Shaping a helical minibinder against holo-[acyl-carrier-protein] synthase

A protein surface that mixes aromatic rings with charged side chains poses a double problem. A binder must shield the nonpolar groups from water, yet any charge it covers loses hydration and needs a partner in return. Such a surface occurs on the target considered here, holo-[acyl-carrier-protein] synthase from an unclassified member of Candidatus Melainabacteria.

The target sequence is: MIENFFIGTDIECIKRFETIKPDDKFSEKVYTNIELEYCFKKQYPAQHLAVRFAAKEAIIKALSASGVLQVNYTDIEIRNDKNNIPTAKVNTNIMKSYKIKISLSHCEDKAIAFVLLEKVE

The starting binder, of 68 residues, is: QEDEEEDEFDEELASMSEEKLRFRIFVYRRMLRNNGSGSKESRKLRREYDRIVRRLREVEEERRAEDQ

The two are predicted to dock like this:
Amino acid sequence: MIENFFIGTDIECIKRFETIKPDDKFSEKVYTNIELEYCFKKQYPAQHLAVRFAAKEAIIKALSASGVLQVNYTDIEIRNDKNNIPTAKVNTNIMKSYKIKISLSHCEDKAIAFVLLEKVE
Amino acid sequence: QEDEEEDEFDEELASMSEEKLRFRIFVYRRMLRNNGSGSKESRKLRREYDRIVRRLREVEEERRAEDQ
Repeated sequence: MIENFFIGTDIECIKRFETIKPDDKFSEKVYTNIELEYCFKKQYPAQHLAVRFAAKEAIIKALSASGVLQVNYTDIEIRNDKNNIPTAKVNTNIMKSYKIKISLSHCEDKAIAFVLLEKVE
Repeated sequence: QEDEEEDEFDEELASMSEEKLRFRIFVYRRMLRNNGSGSKESRKLRREYDRIVRRLREVEEERRAEDQ
């Protein structure tokens, strides 16, 4: 039962993400277009960019713990559902065998993500 | 051609602030950790990373020389 669950977490300094600007093509190596559009509509994009990076790192850690490797940042897309709750979509065939839940938070200077991954049959 | 790609990459780096170079190094370190070693893509990432680090050191040396 518990052996089918994997966790991941990551914490990031928000200030590091202040250097990312809307016209920076490098950001496309990390974020999807949907993520960039969402973040740059916010008053303070850096915290939203940082927490999404933390989420991607946490997801990669959880997947690695389950034996899944070689997941690119852009294969992972963080969205908010109709209730403004963060969700993750991982664009790989292996995800048919997994369910994923995430929880995101930040304070003034740090962003954190938690990931629960369940391997299903 | 590969030489042409390297020239464009170097030109982009030459115009970057120290702060942008540091952020790119931070991201590249994570990409290198996430992709195993030995693949063609992994080797390209390593080469790009090394060039970014070299450029950052050049910028730091230029700043140090100005400070005298």

All structures are computed, and each outcome reflects an assessment of the predicted interface rather than a measurement.

The starting binder meets the target through its second helix. Binder Phe23, Phe26, Val27, Tyr28 and Met31 cover a patch that includes target Phe17, Phe26, Phe53 and Tyr73, while binder Arg24 and Arg30 pair with acidic side chains. Each mutant is made from the best design so far, called the current lead, and compared with it.

When alanine in place of binder Lys20 is modeled, the complex is stabilized. The lysine, early in the second helix, only grazes target Thr19, whereas alanine rests against it. Farther along, binder Val27 gains target Phe53, and binder Tyr28 and Glu48 engage target Lys29, although binder Phe23 and Asn34 give up some packing. A compact, helix-favoring residue may let the helix seat better. This mutant becomes the current lead.

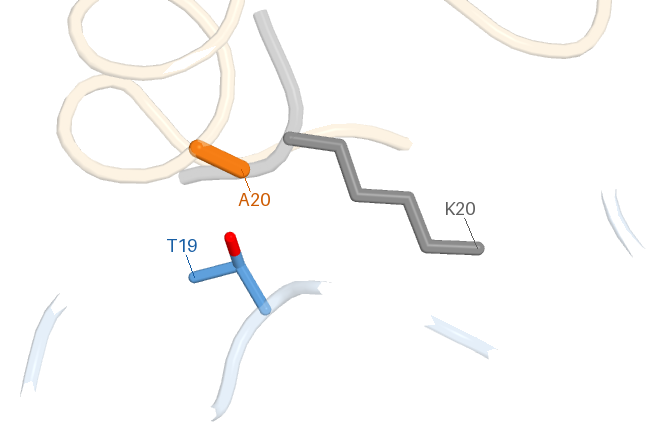
Binder Lys20 (gray) is replaced by alanine (orange) beside target Thr19 (blue). Only one of the repeated predictions is pictured each time, with dashes for its possible hydrogen bonds; the text goes by what most predictions agree on, which may be fewer bonds.

With glutamine in place of binder Glu19, the predicted interface is plausibly less stable. The glutamate lies at the edge of the site, just brushing target Lys15, and glutamine finds no lasting partner. Removing the negative charge may cost a loose attraction to that lysine, so Glu19 stays.

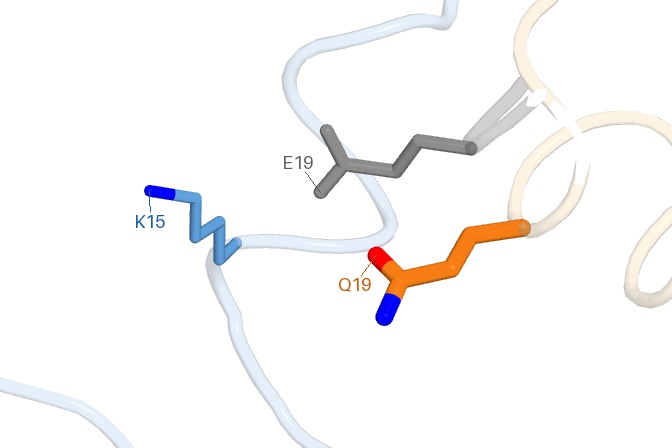
Glutamine in place of binder Glu19, with target Lys15.

Lysine in place of binder Arg24 brings a decline in predicted affinity from the current lead. Both side chains lie against target Phe26, but only arginine forms a salt bridge with target Asp24. Positive charge alone seems insufficient, perhaps because the pairing needs the reach and broad hydrogen-bonding edge of the guanidinium group.

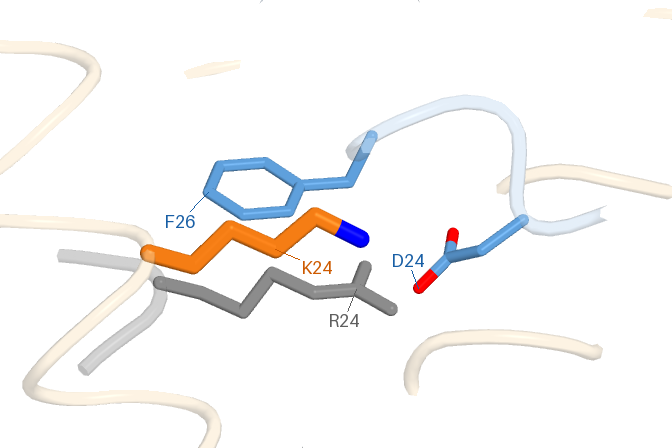
Lysine in place of binder Arg24, with target Asp24 and Phe26.

Introduced into this binder, tyrosine in place of Phe23 is predicted to impair binding. The ring keeps its neighbors, target Arg16, Phe17 and Ile20, and adds target Phe26, while binder Tyr28 loses target Lys29 and binder Arg30 changes partners. A hydroxyl may be awkward to accommodate in these largely nonpolar surroundings.

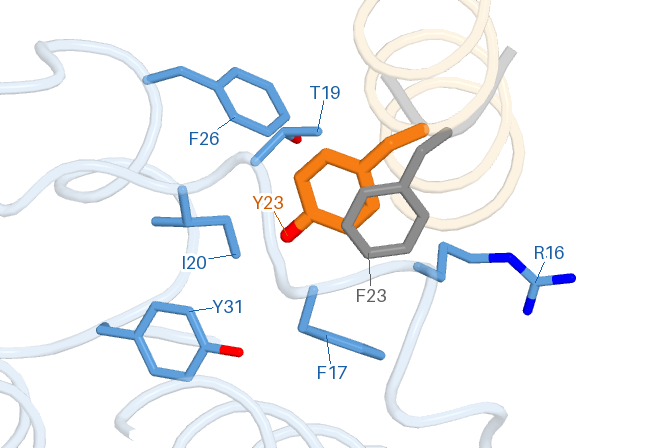
Tyrosine in place of binder Phe23, with target Arg16, Phe17, Ile20 and Phe26.

Serine in place of binder Val27 sends predicted affinity sharply down. Valine, in the middle of the binding helix, touches target Phe26 and Phe53, whereas serine keeps only the former. Neighboring binder residues lose aromatic contacts too, and new contacts from the first helix do not compensate. A small polar group probably leaves the hydrophobic center poorly filled.

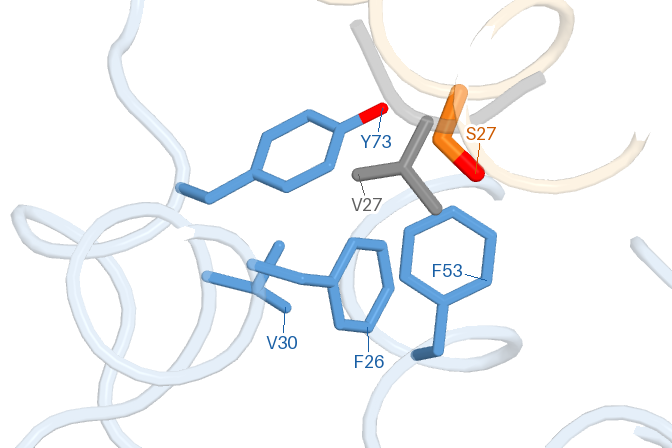
Serine in place of binder Val27, with target Phe26, Val30, Phe53 and Tyr73.

Modeling methionine in place of binder Arg24 destabilizes the complex. Methionine preserves the contact with target Phe26, much as the hydrocarbon stem of arginine would. It has no charge to offer target Asp24, however, and the missing salt bridge is the likely cost.

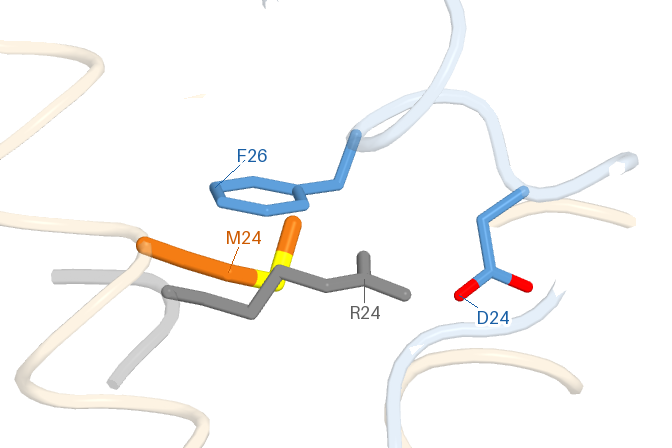
Methionine in place of binder Arg24, with target Asp24 and Phe26.

The modeled interface with isoleucine in place of binder Arg24 is plausibly less stable. This branched side chain also reaches target Phe26 and forfeits the bridge to target Asp24. Lysine, methionine and isoleucine differ in shape and polarity but share that loss, which strengthens the inference that the bridge matters.

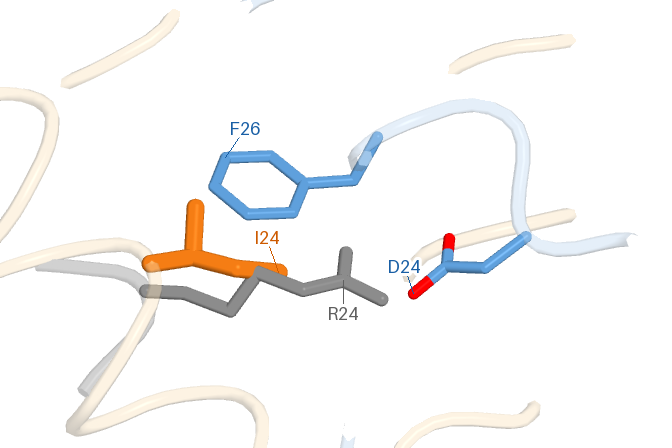
Isoleucine in place of binder Arg24, with target Asp24 and Phe26.

For isoleucine in place of binder Phe26, computed affinity falls below that of the current lead. The original ring leans on target Phe53, while isoleucine makes only glancing contact with target Arg16. Although hydrophobic, it appears too short to span the gap to the target ring.

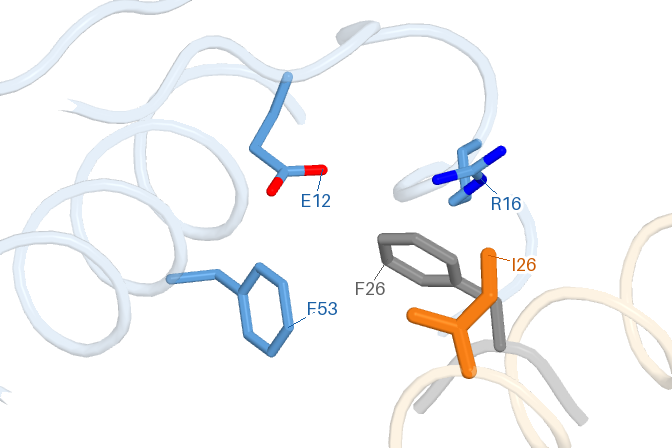
Isoleucine in place of binder Phe26, with target Glu12, Arg16 and Phe53.

Glutamate in place of binder Tyr28 is expected to weaken binding. Tyrosine lies against target Phe26 and Lys29. Glutamate could in principle pair with the lysine, but it loses that contact, and binder Arg24 leaves target Asp24 and sits near the like charge of target Lys29. A broad ring seems to suit this position better than a complementary charge.

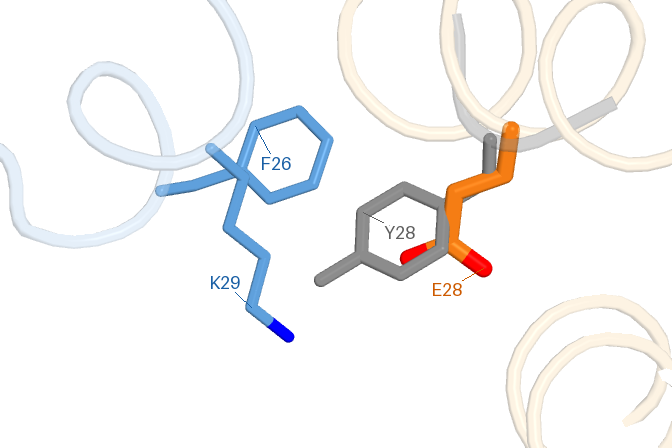
Glutamate in place of binder Tyr28, with target Phe26 and Lys29.

Lysine in place of binder Arg30 leaves predicted affinity about level. In the current lead, arginine rests on target Tyr73. Lysine keeps this contact and adds a salt bridge with target Glu57, and the contacts do not explain why no benefit follows. Either basic residue appears acceptable, and arginine is retained.

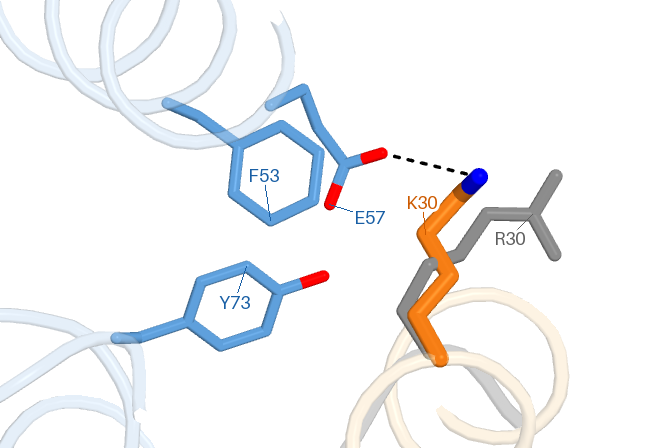
Lysine in place of binder Arg30, with target Phe53, Glu57 and Tyr73.

When phenylalanine in place of binder Arg30 is modeled, the complex loses stability. The ring touches target Ile60 as well as Tyr73, but binder Met31 loses its own hold on that tyrosine. Since lysine is tolerated, a flexible, positive side chain may be the better match so near target Glu57.

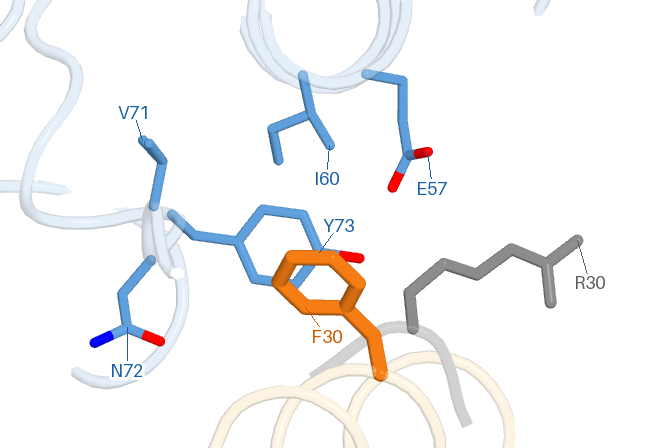
Phenylalanine in place of binder Arg30, with target Glu57, Ile60 and Tyr73.

With glutamine in place of binder Asn34, the computed interface is plausibly less stable. Asparagine, at the end of the second helix, skims target Ile60 and the stretch from Gln70 to Tyr73. Glutamine is similarly loose, brushing target Leu69 instead of Tyr73. Its extra length secures no firm interaction, but the contacts give no clear reason for the decline.

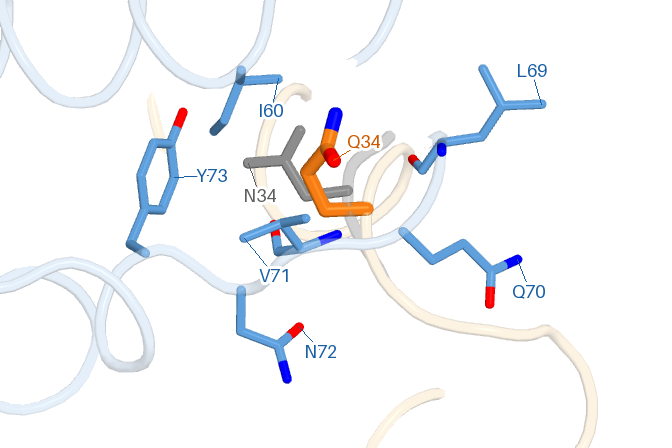
Glutamine in place of binder Asn34, with target Ile60 and Leu69 through Tyr73.

Leucine in place of binder Phe26 lowers predicted affinity relative to the current lead. Unlike isoleucine, leucine maintains contact with target Phe53, and binder Phe23 and Val27 even gain packing. Reach therefore cannot be the whole explanation. Both aliphatic mutants are consistent with a preference for a flat aromatic ring here.

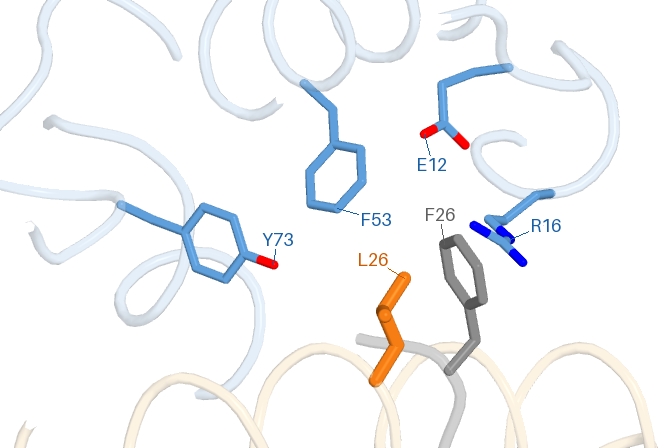
Leucine in place of binder Phe26, with target Glu12, Arg16, Phe53 and Tyr73.

Introducing glycine in place of binder Ala20 impairs predicted binding. Without the methyl group, the contact with target Thr19 disappears, and glycine also tends to loosen a helix. Set beside both lysine and glycine, alanine seems to supply just enough side chain to fit against the threonine.

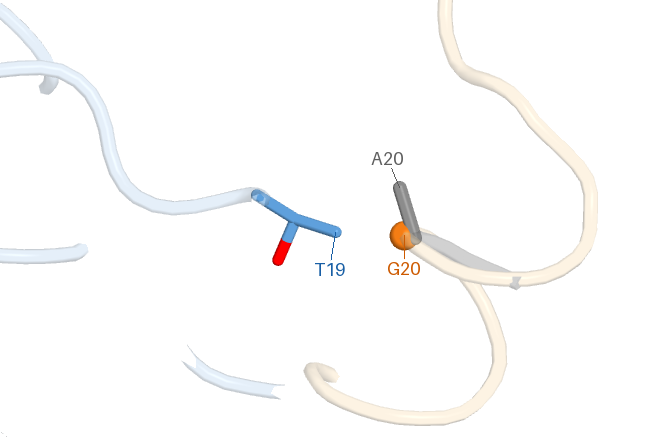
Glycine in place of binder Ala20, with target Thr19.

With alanine in place of binder Gly36, computed affinity is essentially flat. This position lies in the loop after the binding helix, where either residue scarcely reaches target Gln70. The added methyl group apparently has little to act on, and glycine stays.

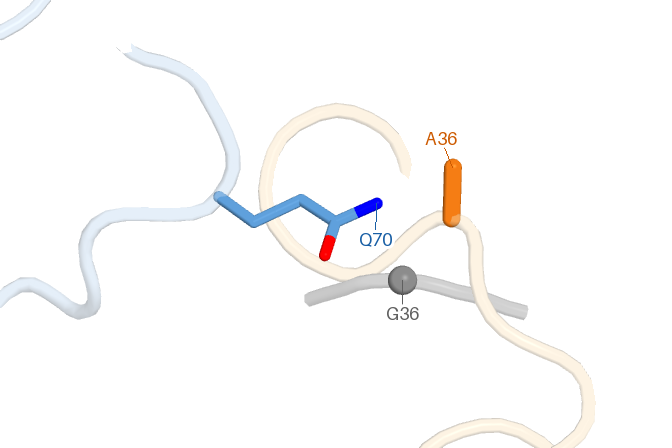
Alanine in place of binder Gly36, with target Gln70.

Modeling glutamate in place of binder Met31 gives a less stable complex. Methionine lies against target Lys29 and Tyr73. Glutamate makes a salt bridge to the lysine but abandons the tyrosine, the binder shifts on the target, and binder Tyr28 parts from target Phe26. The new ion pair probably cannot repay the lost nonpolar packing.

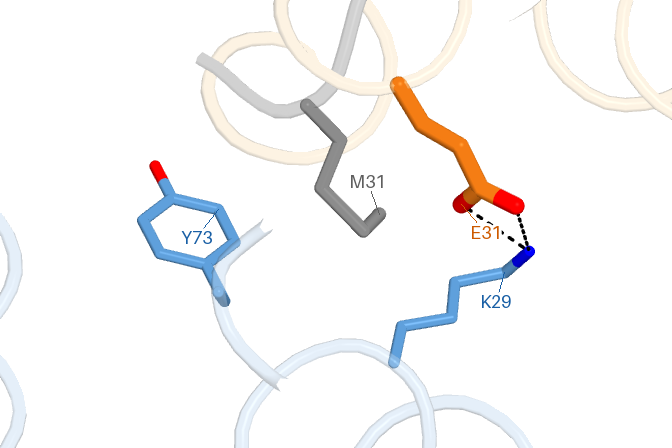
Glutamate in place of binder Met31, with target Lys29 and Tyr73.

The predicted interface with tryptophan in place of binder Tyr28 is plausibly more stable. The larger ring keeps target Phe26 and Lys29 and extends to Lys25. The binder's first helix also joins in: Phe9 meets target Lys25, while Glu12 lies against target Asp24 and hydrogen bonds to the backbone of Lys25. Indole offers a wide face to rings and lysine chains alike, which may explain its advantage over tyrosine and glutamate. This mutant, carrying Ala20 and Trp28, becomes the current lead.

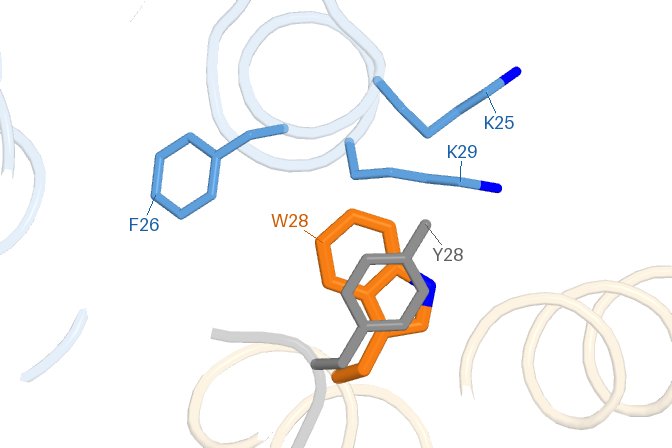
Tryptophan in place of binder Tyr28, with target Lys25, Phe26 and Lys29.

Asparagine in place of binder Glu12 produces a large decline in predicted affinity from the current lead. The mutation removes a negative charge close to target Asp24, but the shorter side chain has no steady contact with the target at all. The packing on Asp24 and the hydrogen bond to the backbone of target Lys25 seem to be worth much more than relief from repulsion.

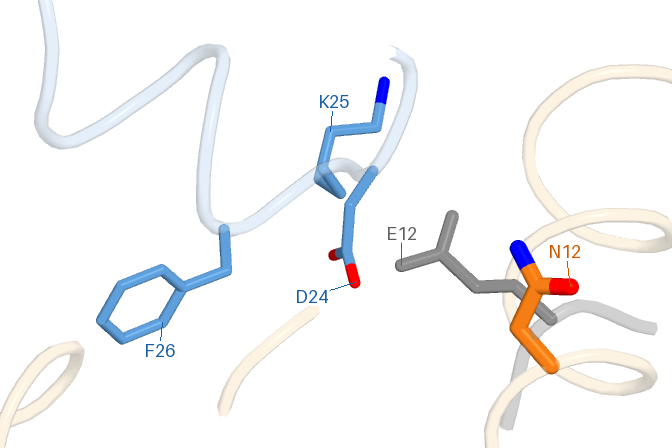
Asparagine in place of binder Glu12, with target Asp24, Lys25 and Phe26.

Introduced into this binder, arginine in place of Asn34 is predicted to improve binding. In the current lead, asparagine hydrogen bonds to the backbone of target Val71. Arginine trades this for a salt bridge with target Glu57, packing along target Ile60 and Tyr73, and a hydrogen bond to that tyrosine. Binder Arg30 also settles against Glu57. A long stem with a positive tip plausibly serves this mixed surface in a way that neutral glutamine cannot, and the mutation is kept.

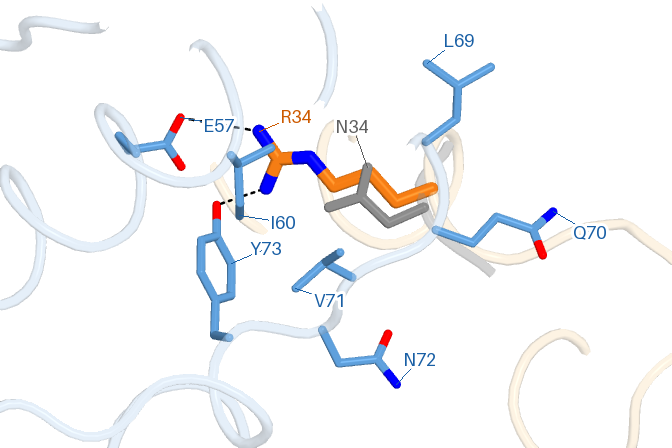
Arginine in place of binder Asn34, with target Glu57, Ile60, Val71 and Tyr73.

The best design overall combines Ala20, Trp28 and Arg34. Its interface is modeled with confidence, and it is predicted to bind far better than the starting binder.

Its sequence is: QEDEEEDEFDEELASMSEEALRFRIFVWRRMLRRNGSGSKESRKLRREYDRIVRRLREVEEERRAEDQ

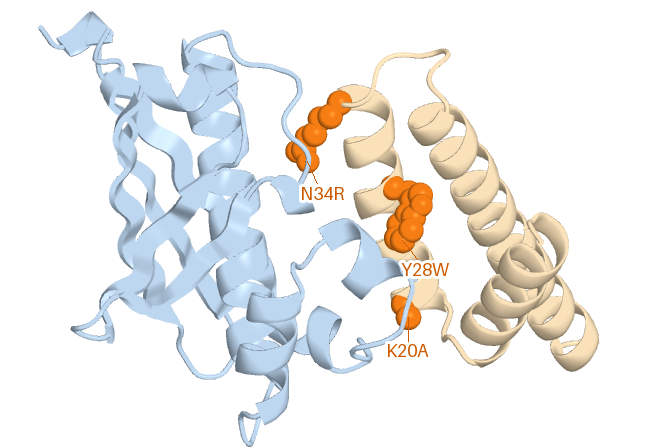
The final complex, with the target in pale blue, the binder in pale orange and the side chains that differ from the start as orange spheres.

Against this target, the predictions favor a helix with a well-filled nonpolar center. On the binder, this means phenylalanine at positions 23 and 26, valine at 27, tryptophan at 28 and methionine at 31, facing the region of target Phe17, Phe26, Phe53 and Tyr73. Arginines at binder positions 24 and 34 flank that center and reach target Asp24 and Glu57, while position 30 accepts arginine or lysine. Toward the rim, the predictions favor alanine at binder position 20, glutamate at 19, and a glutamate at 12 that can reach the target backbone.

The changes the predictions most disfavor are a small polar residue at binder position 27 and a short neutral one at 12. They also advise against acids at 28 or 31, a hydroxyl on the ring at 23, aliphatic replacements at 26, phenylalanine at 30, glutamine at 34, glycine at 20, and replacements at 24 that give up the salt bridge. Charge pairing appears most useful here when the same side chain also preserves the packing around it.